Side-chain replacements in a minibinder against a RimI-like enzyme

The target was a bacterial ribosomal protein S18 acetylase RimI-like enzyme.

Target sequence: MAIKFREAGLTDLPKIMEIEQQGFTPEEAASERAMVERIGIISDSFIVAVNGTEEILGYVVGPVISQRYLSDELFDKTTANPTKGGFQAILSLAVEPSYRKQKVGSALLAEIKRIAIFHERIGITLTCLAELVPYYEKQGYSAEGLSNSQHAGEEWFNMVLLLK

Starting binder sequence: SNFEKEFAKALIEFADMAEAEGMKDPKEIFEAFLEFLRERLADNPELAEALIEFLRKFYGDDPEWFKRMVYQR

Predicted starting complex, target first:
């Protein structure tokens, strides 16, 4: 399957919200308002994967931050990305259920990595549940312990990929 | 793009104003947002009308949904 990448736009919002709500619990999922803000403010790090007919296969989104690890305020407030440097955070990585297990997630991670390298980011940083730690380790991320995050009332692990 | 960026900025500013004023009626909130866009983008009326057209198509038949989105965080 050929996968193409582009920045998210407002016309993608219904499908993005559908995928987000199918992939996450109500407490985990970003609100529609949060996604509108991200589409508008950090479009340069809000990437959709599409097929040859422009069907949305999945997306990856997160702001560039000055810290190594995520804080809970990132899920509620969006600020513009610096031109260079910083850590590329990932707040959501989600794949359309009918396209899961077709390497869309790893393709999105590879694309956001390519973009992060282009902008000279120090690394990519995210949090994930314990069951997903092996998945990110296979993508070159290192587990760096439990996060202080209280997002959705869950226990999160910091995952970091340093870029050189 | 400028389309998405100006919508997001207007939404943030409007949401703060709507909450402070205690706006509650979904249709009133929706129409107030459209007028807010016209005022905010007075120097770019073509962009304002494009956003308004999009919003009427996307939210116009469900102003309750628009209200919920405005008050989300």
């Amino acid at each position: 399957m050929a996968i193409k990448f582009r920045e998210a736009g407002l016309t993608d919002l219904p499908k993005i919200m559908e995928i987000e709500q199918q992939g996450f619990t109500p407490e985990e999922a970003a609100s529609e308002r949060a996604m509108v803000e991200r589409i508008g403010i950090i479009s340069d790090s809000f990437i959709v994967a599409v097929n040859g007919t422009e069907e949305i296969l999945g997306y990856v989104v997160g702001p560039v931050i000055s810290q190594r690890y995520l804080s809970d305020e990132l899920f509620d407030k969006t600020t513009a990305n610096p031109t260079k440097g910083g850590f590329q955070a990932i707040l959501s990585l989600a794949v359309e259920p009918s396209y899961r297990k077709q390497k869309v997630g790893s393709a999105l991670l590879a694309e956001i990595k390519r973009i992060a390298i282009f902008h000279e980011r120090i690394g990519i940083t995210l949090t994930c549940l314990a069951e997903l730690v092996p998945y990110y380790e296979k993508q070159g991320y290192s587990a760096e312990g439990l996060s202080n995050s209280q997002h959705a009332g869950e226990e999160w692990f910091n995952m970091v990929l340093l870029l050189k | 793009s400028n389309f998405e960026k100006e919508f997001a900025k207007a939404l943030i500013e409007f949401a703060d104003m709507a909450e402070a004023e205690g706006m509650k009626d979904p249709k009133e909130i929706f129409e107030a947002f459209l007028e807010f866009l016209r005022e905010r983008l007075a120097d770019n009326p073509e962009l304002a009308e494009a956003l308004i057209e999009f919003l009427r198509k996307f939210y116009g038949d469900d102003p309750e949904w628009f209200k919920r989105m405005v008050y989300q965080r």

All structures and changes in binding described here were computed predictions, and none was measured.

1. Variant F7->H: predicted affinity about level with the starting design. In binder helix 1, F7 had rested against target L10 and V36. The smaller, more polar histidine kept the contact with L10 but no longer reached V36, which suggested that this position could give up V36 at little cost. The starting design remained the running best.

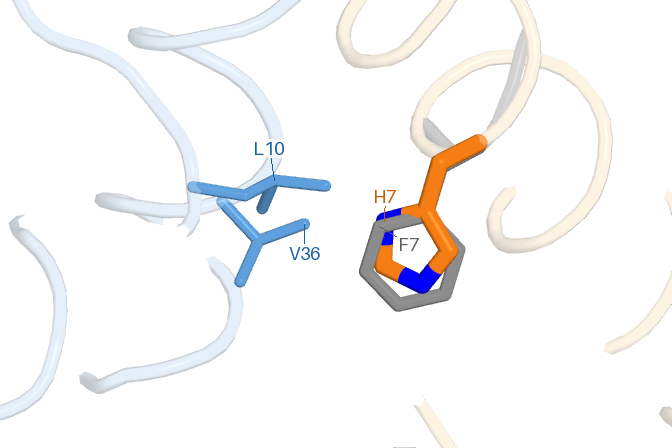
Binder F7->H beside target L10 and V36, with the old side chain gray, the new one orange and target residues blue. These views use one predicted model apiece and draw its polar contacts as dashes; the text goes by what most predictions agree on, which may be fewer bonds.

2. With M69->Q in the binder, predicted affinity fell steeply. M69, in helix 4, had lain against target E32 and R33, and the glutamine variant could not be placed reliably on the target. The two side chains are similar in length, so the likely loss was methionine's nonpolar surface, which suits the carbon stems of charged residues. The replacement was dropped.

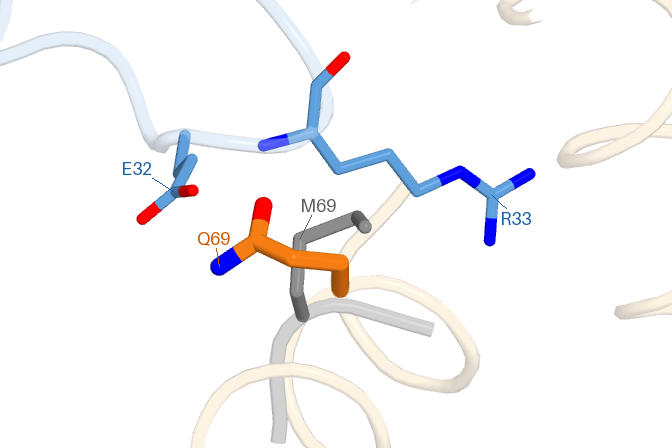
Binder M69->Q, overlaid on the earlier pose, with target E32 and R33.

3. The computed reading of E4->G with V70->Y was a large loss in affinity. Binder E4, in helix 1, had touched target G9, L10 and I39 and hydrogen-bonded to the L10 backbone. The backbone of binder V70, in helix 4, had hydrogen-bonded to target R33. No dependable binding arrangement emerged. Glycine removed a well-connected side chain and tyrosine added bulk, so either could have been responsible, and neither was kept.

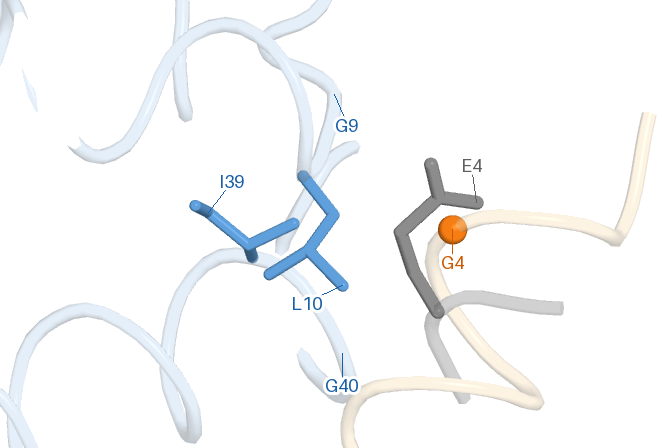
Binder E4->G with target G9, L10, I39 and G40.

4. The pair F3->M and I12->N, both in helix 1, amounted to a downgrade in predicted binding. Methionine still met target L10, while asparagine exchanged isoleucine's packing against target E37 for a hydrogen bond. Binder A8 and F54 also gained contacts, with target V36 and T11 respectively. Those additions did not explain the decline, although reduced nonpolar surface may have contributed. The pair was set aside.

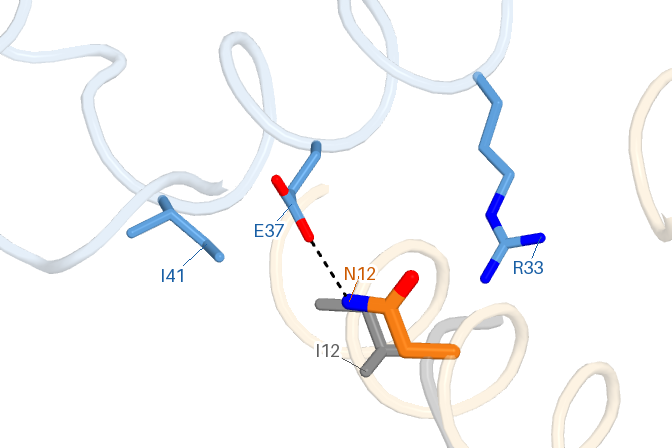
Binder I12->N with target R33, E37 and I41.

5. The best estimate for A15->Q was that it left predicted binding about unchanged. A15, in binder helix 1, had only grazed target R33, whereas the longer glutamine hydrogen-bonded to it. Meanwhile binder L11 lost its contact with target V36, so gain and loss may have cancelled. The running best kept its alanine.

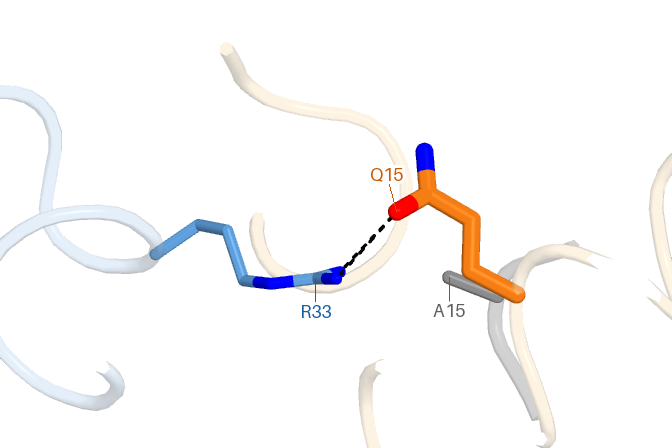
Binder A15->Q with target R33.

6. Modelling suggested that A8->L severely hindered recognition of the target. A8, in binder helix 1, had sat just within reach of target V36, E37, G40 and I41. With leucine there, the complex had no trustworthy geometry. A lightly touching alanine can mark a close approach rather than an empty pocket, and leucine probably lacked room. It was not retained.

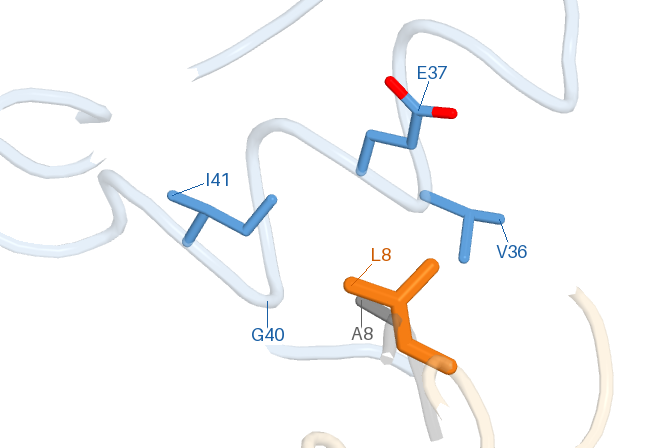
Binder A8->L with target V36, E37, G40 and I41.

7. Variant A15->L with F58->V: predicted affinity sharply down. Binder A15 had been at the edge of target R33, and binder F58, in helix 3, had leaned on target P14. The variant's position on the target was uncertain. Aromatic rings pack well against proline, and valine may have been too short to do so, but the leucine's effect could not be separated. Both were discarded.

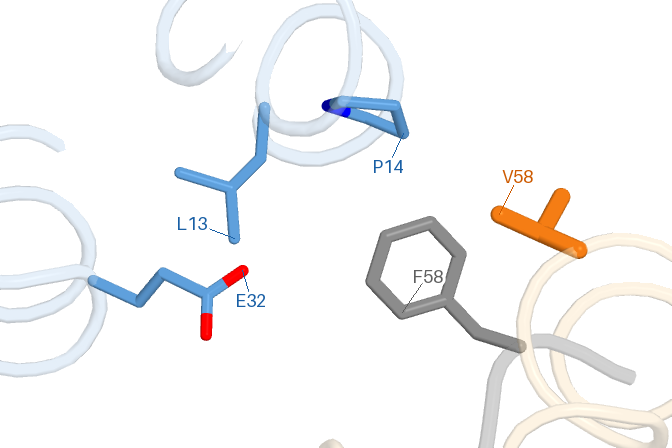
Binder F58->V with target L13, P14 and E32.

8. When the binder carried F58->I and Y59->W, its expected affinity dropped greatly. These helix 3 neighbours had supplied packing against target P14 and a hydrogen bond to target E32, respectively. The replacements removed the ring at 58 and the hydroxyl at 59, and no convincing complex was found. Either loss, or tryptophan's bulk, might have been the cause. The running best stood.

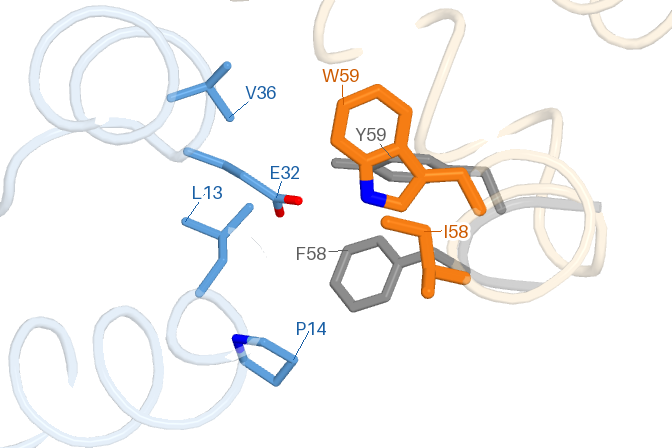
Binder F58->I and Y59->W, overlaid on the earlier pose, with target L13, P14, E32 and V36.

9. For A15->R with F58->P, the prediction read as a heavy loss in affinity. The binder's light touch on target R33 and its packing on target P14 could not be followed into the variant, whose placement was unreliable. Proline lacks the backbone hydrogen-bond donor that a helix uses and may have distorted helix 3, while the new arginine may have repelled target R33. Neither went forward.

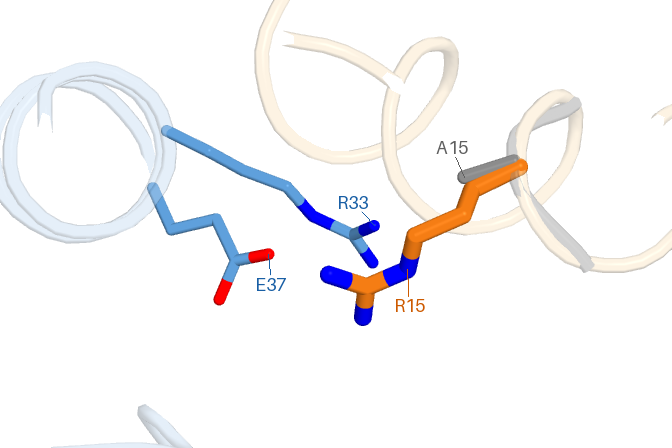
Binder A15->R, overlaid on the earlier pose, with target R33 and E37.

10. Together, E4->R and M69->R represented a major downgrade in modelled binding. They altered both the helix 1 contact with target G9, L10 and I39 and the helix 4 contact with target E32 and R33, leaving no well-defined binding mode. Arginine's side chain cannot accept a hydrogen bond as glutamate's does, and it is far more polar than methionine. Both differences plausibly mattered, and the pair was rejected.

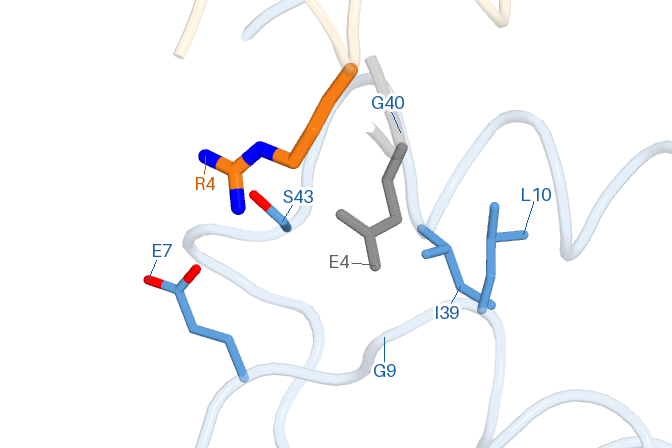
Binder E4->R, overlaid on the earlier pose, with target residues including G9, L10 and I39.

11. The computed estimate was that M69->S greatly weakened binding. Serine is short and polar, a poor substitute for a methionine spread across target E32 and R33, and the binder again found no clear seat. Alongside the glutamine result, this supported a need for a long nonpolar side chain here. Binder M69 stayed.

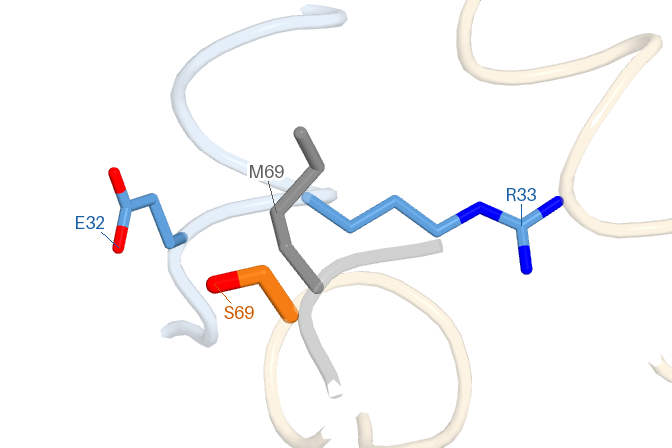
Binder M69->S with target E32 and R33.

12. The model indicated that W65->R greatly enhanced recognition of the target. W65, in binder helix 4, had packed against target E32 and hydrogen-bonded to it. Arginine formed a salt bridge with that glutamate instead, while binder Q72 lost its packing against target S31. Pairing the carboxylate with a full positive charge apparently outweighed the lost packing. This variant became the running best.

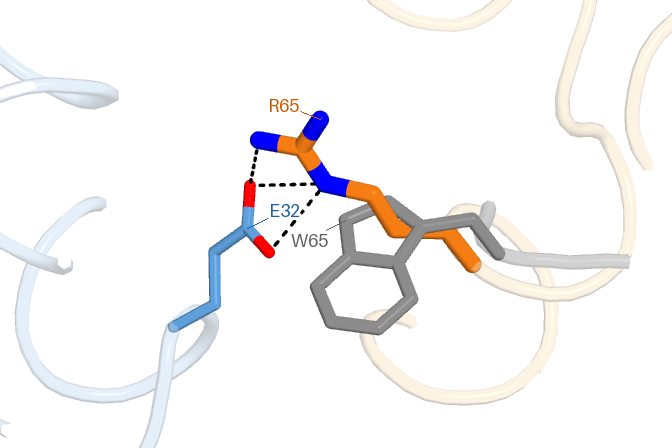
Binder W65->R with target E32.

13. Variant F7->W: predicted affinity far below the new running best. Tryptophan contacted target L10 and V36, as phenylalanine had. Binder A8, F54 and Q72 picked up contacts with target G40, T11 and S31, respectively, but binder R73 lost its backbone hydrogen bond to target S31. These changes did not readily explain so large a fall. Since the smaller histidine had been tolerated, the larger ring may have shifted the binder unfavorably. F7 was retained.

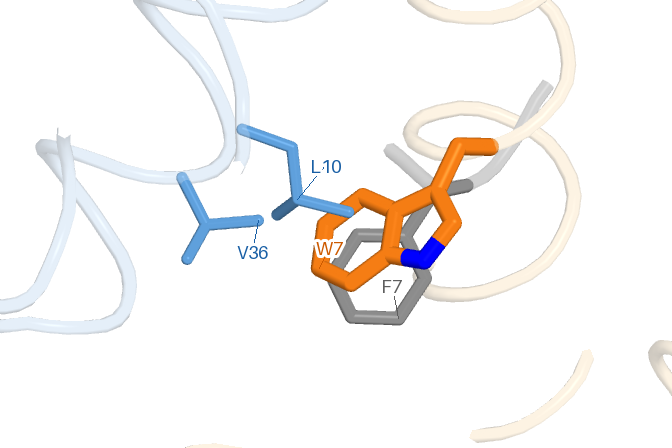
Binder F7->W with target L10 and V36.

14. Once the binder carried S1->G and Q72->E, in the loops at its two ends, predicted affinity rose. S1 had brushed target S43, and glycine made no lasting contact. Binder residue 72 only skimmed target S31 and R33, before and after, while binder A8 now settled against target V36. A negative charge near target R33 might have helped, but the contacts gave no clear explanation and neither replacement was tested alone. Both joined R65 in the running best.

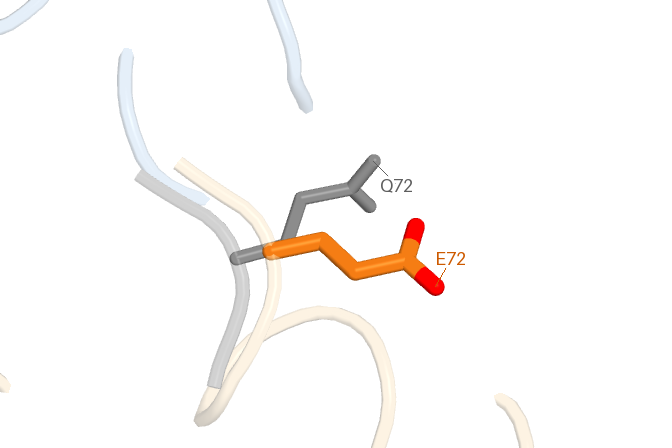
Binder Q72->E, with no target residue near enough to be drawn.

15. The reading for K9->R with L11->I, both in helix 1, was no real difference in predicted affinity. Binder position 9 stayed positive and made no consistent target contact. L11 had touched target R33 and V36, whereas isoleucine met only R33. Binder M69 gained a contact with target V36, perhaps making up the difference. The running best was unchanged.

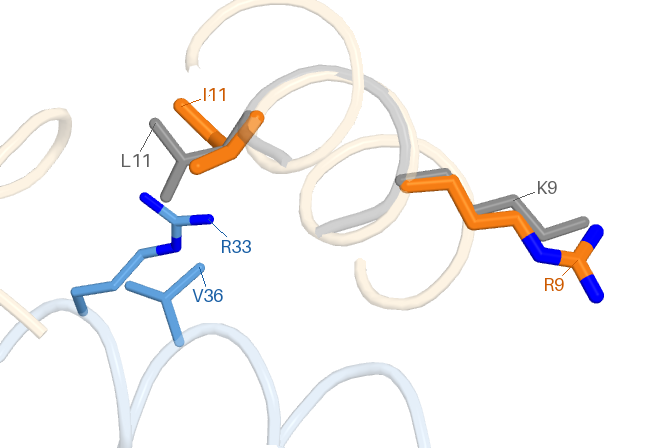
Binder L11->I and K9->R with target R33 and V36.

16. The combination of F33->L and F58->Y counted as a downgrade in computed binding. Binder position 33, in helix 2, had no persistent target contact in either form. Tyrosine kept the contact with target P14, added L13 and E32, and hydrogen-bonded to E32. Binder E4 gained packing and hydrogen bonds with target T11 but stopped packing against L10 and I39, and binder F3 also lost target L10. The looser hold around L10 may have outweighed the gains, though either replacement could have caused it. Neither was adopted.

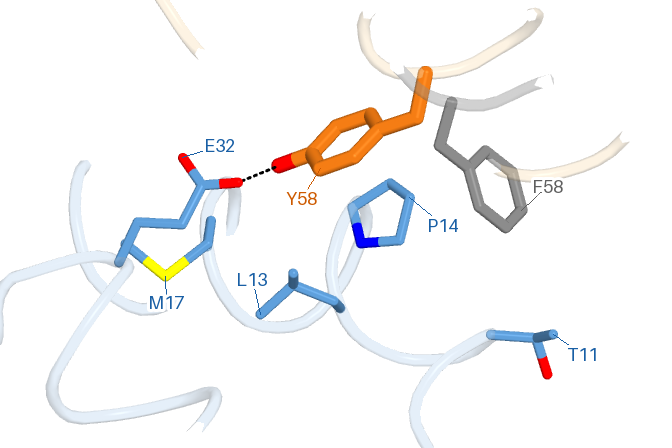
Binder F58->Y with target T11, L13, P14, M17 and E32.

17. The estimate for F3->W with F54->Y was that modelled binding stayed much the same. Tryptophan, in helix 1, preserved the contact with target L10 and extended to T11. Tyrosine, in helix 3, still lay against target L10 and added a hydrogen bond to its backbone. Such a bond may have done little more than replace one with water. The pair was not carried forward.

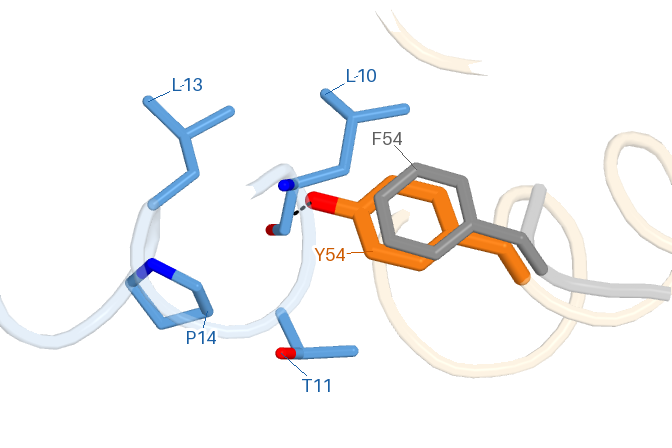
Binder F54->Y with target L10, T11, L13 and P14.

18. Modelling suggested that D62->N had no appreciable effect on recognition of the target. This binder loop residue made no stable target contact as either aspartate or asparagine, which probably explained why removing its charge mattered little. The running best stayed as it was.

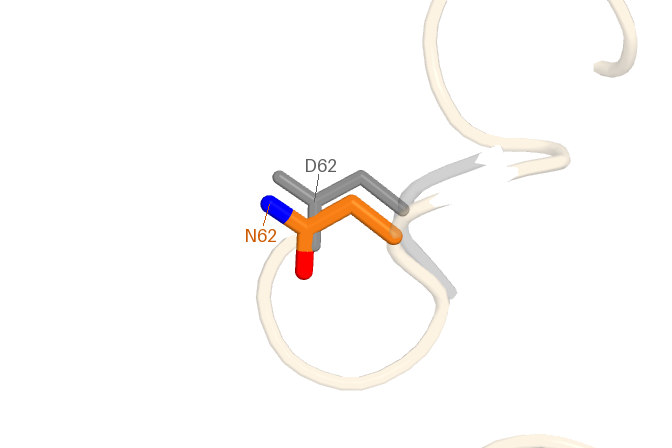
Binder D62->N, with no target residue near enough to be drawn.

The overall best was variant 14, which carried S1->G, W65->R and Q72->E. It was predicted to bind far better than the starting design, and its interface was modelled with confidence.

Final binder sequence: GNFEKEFAKALIEFADMAEAEGMKDPKEIFEAFLEFLRERLADNPELAEALIEFLRKFYGDDPERFKRMVYER

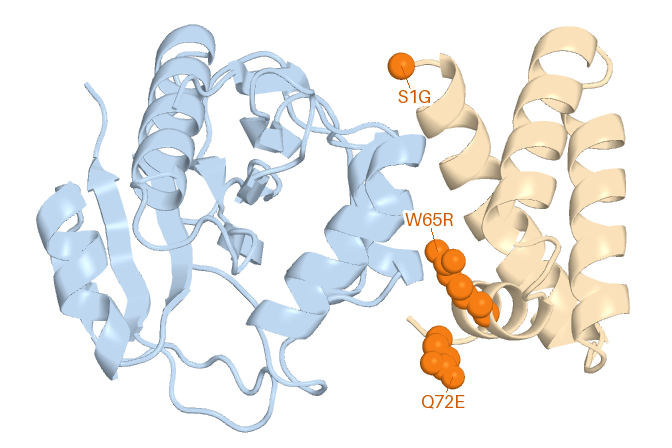
The whole final complex, with the target pale blue, the binder pale orange and the side chains that differ from the start as orange spheres.

The predictions favored a binder that covered the target's nonpolar surface around L10 and V36. Binder F3, F7 and F54 surrounded target L10, E4 hydrogen-bonded to its backbone, and F7, A8 and L11 met target V36. Binder position 8 did better with alanine than leucine, and position 7 tolerated histidine but not the larger tryptophan. The best design also kept a nonpolar I12 against target E37 and an aromatic F58 against target P14, although these positions, like E4, were only ever changed alongside another.

At target S31, E32 and R33, the predictions favored a mixture of charge pairing and nonpolar packing. Arginine at binder position 65, salt-bridged to target E32, gave the clearest gain from a single replacement. It was accompanied by methionine at 69, a hydrogen-bonding tyrosine at 59, and backbone hydrogen bonds from binder V70 and R73. Glycine at 1 and glutamate at 72 were favored as a pair. The changes to avoid were polar side chains at 69, added bulk at 7 or 8 and, less certainly, the loss of E4 or F58. Extra hydrogen bonds or contacts did not in themselves ensure better predicted binding.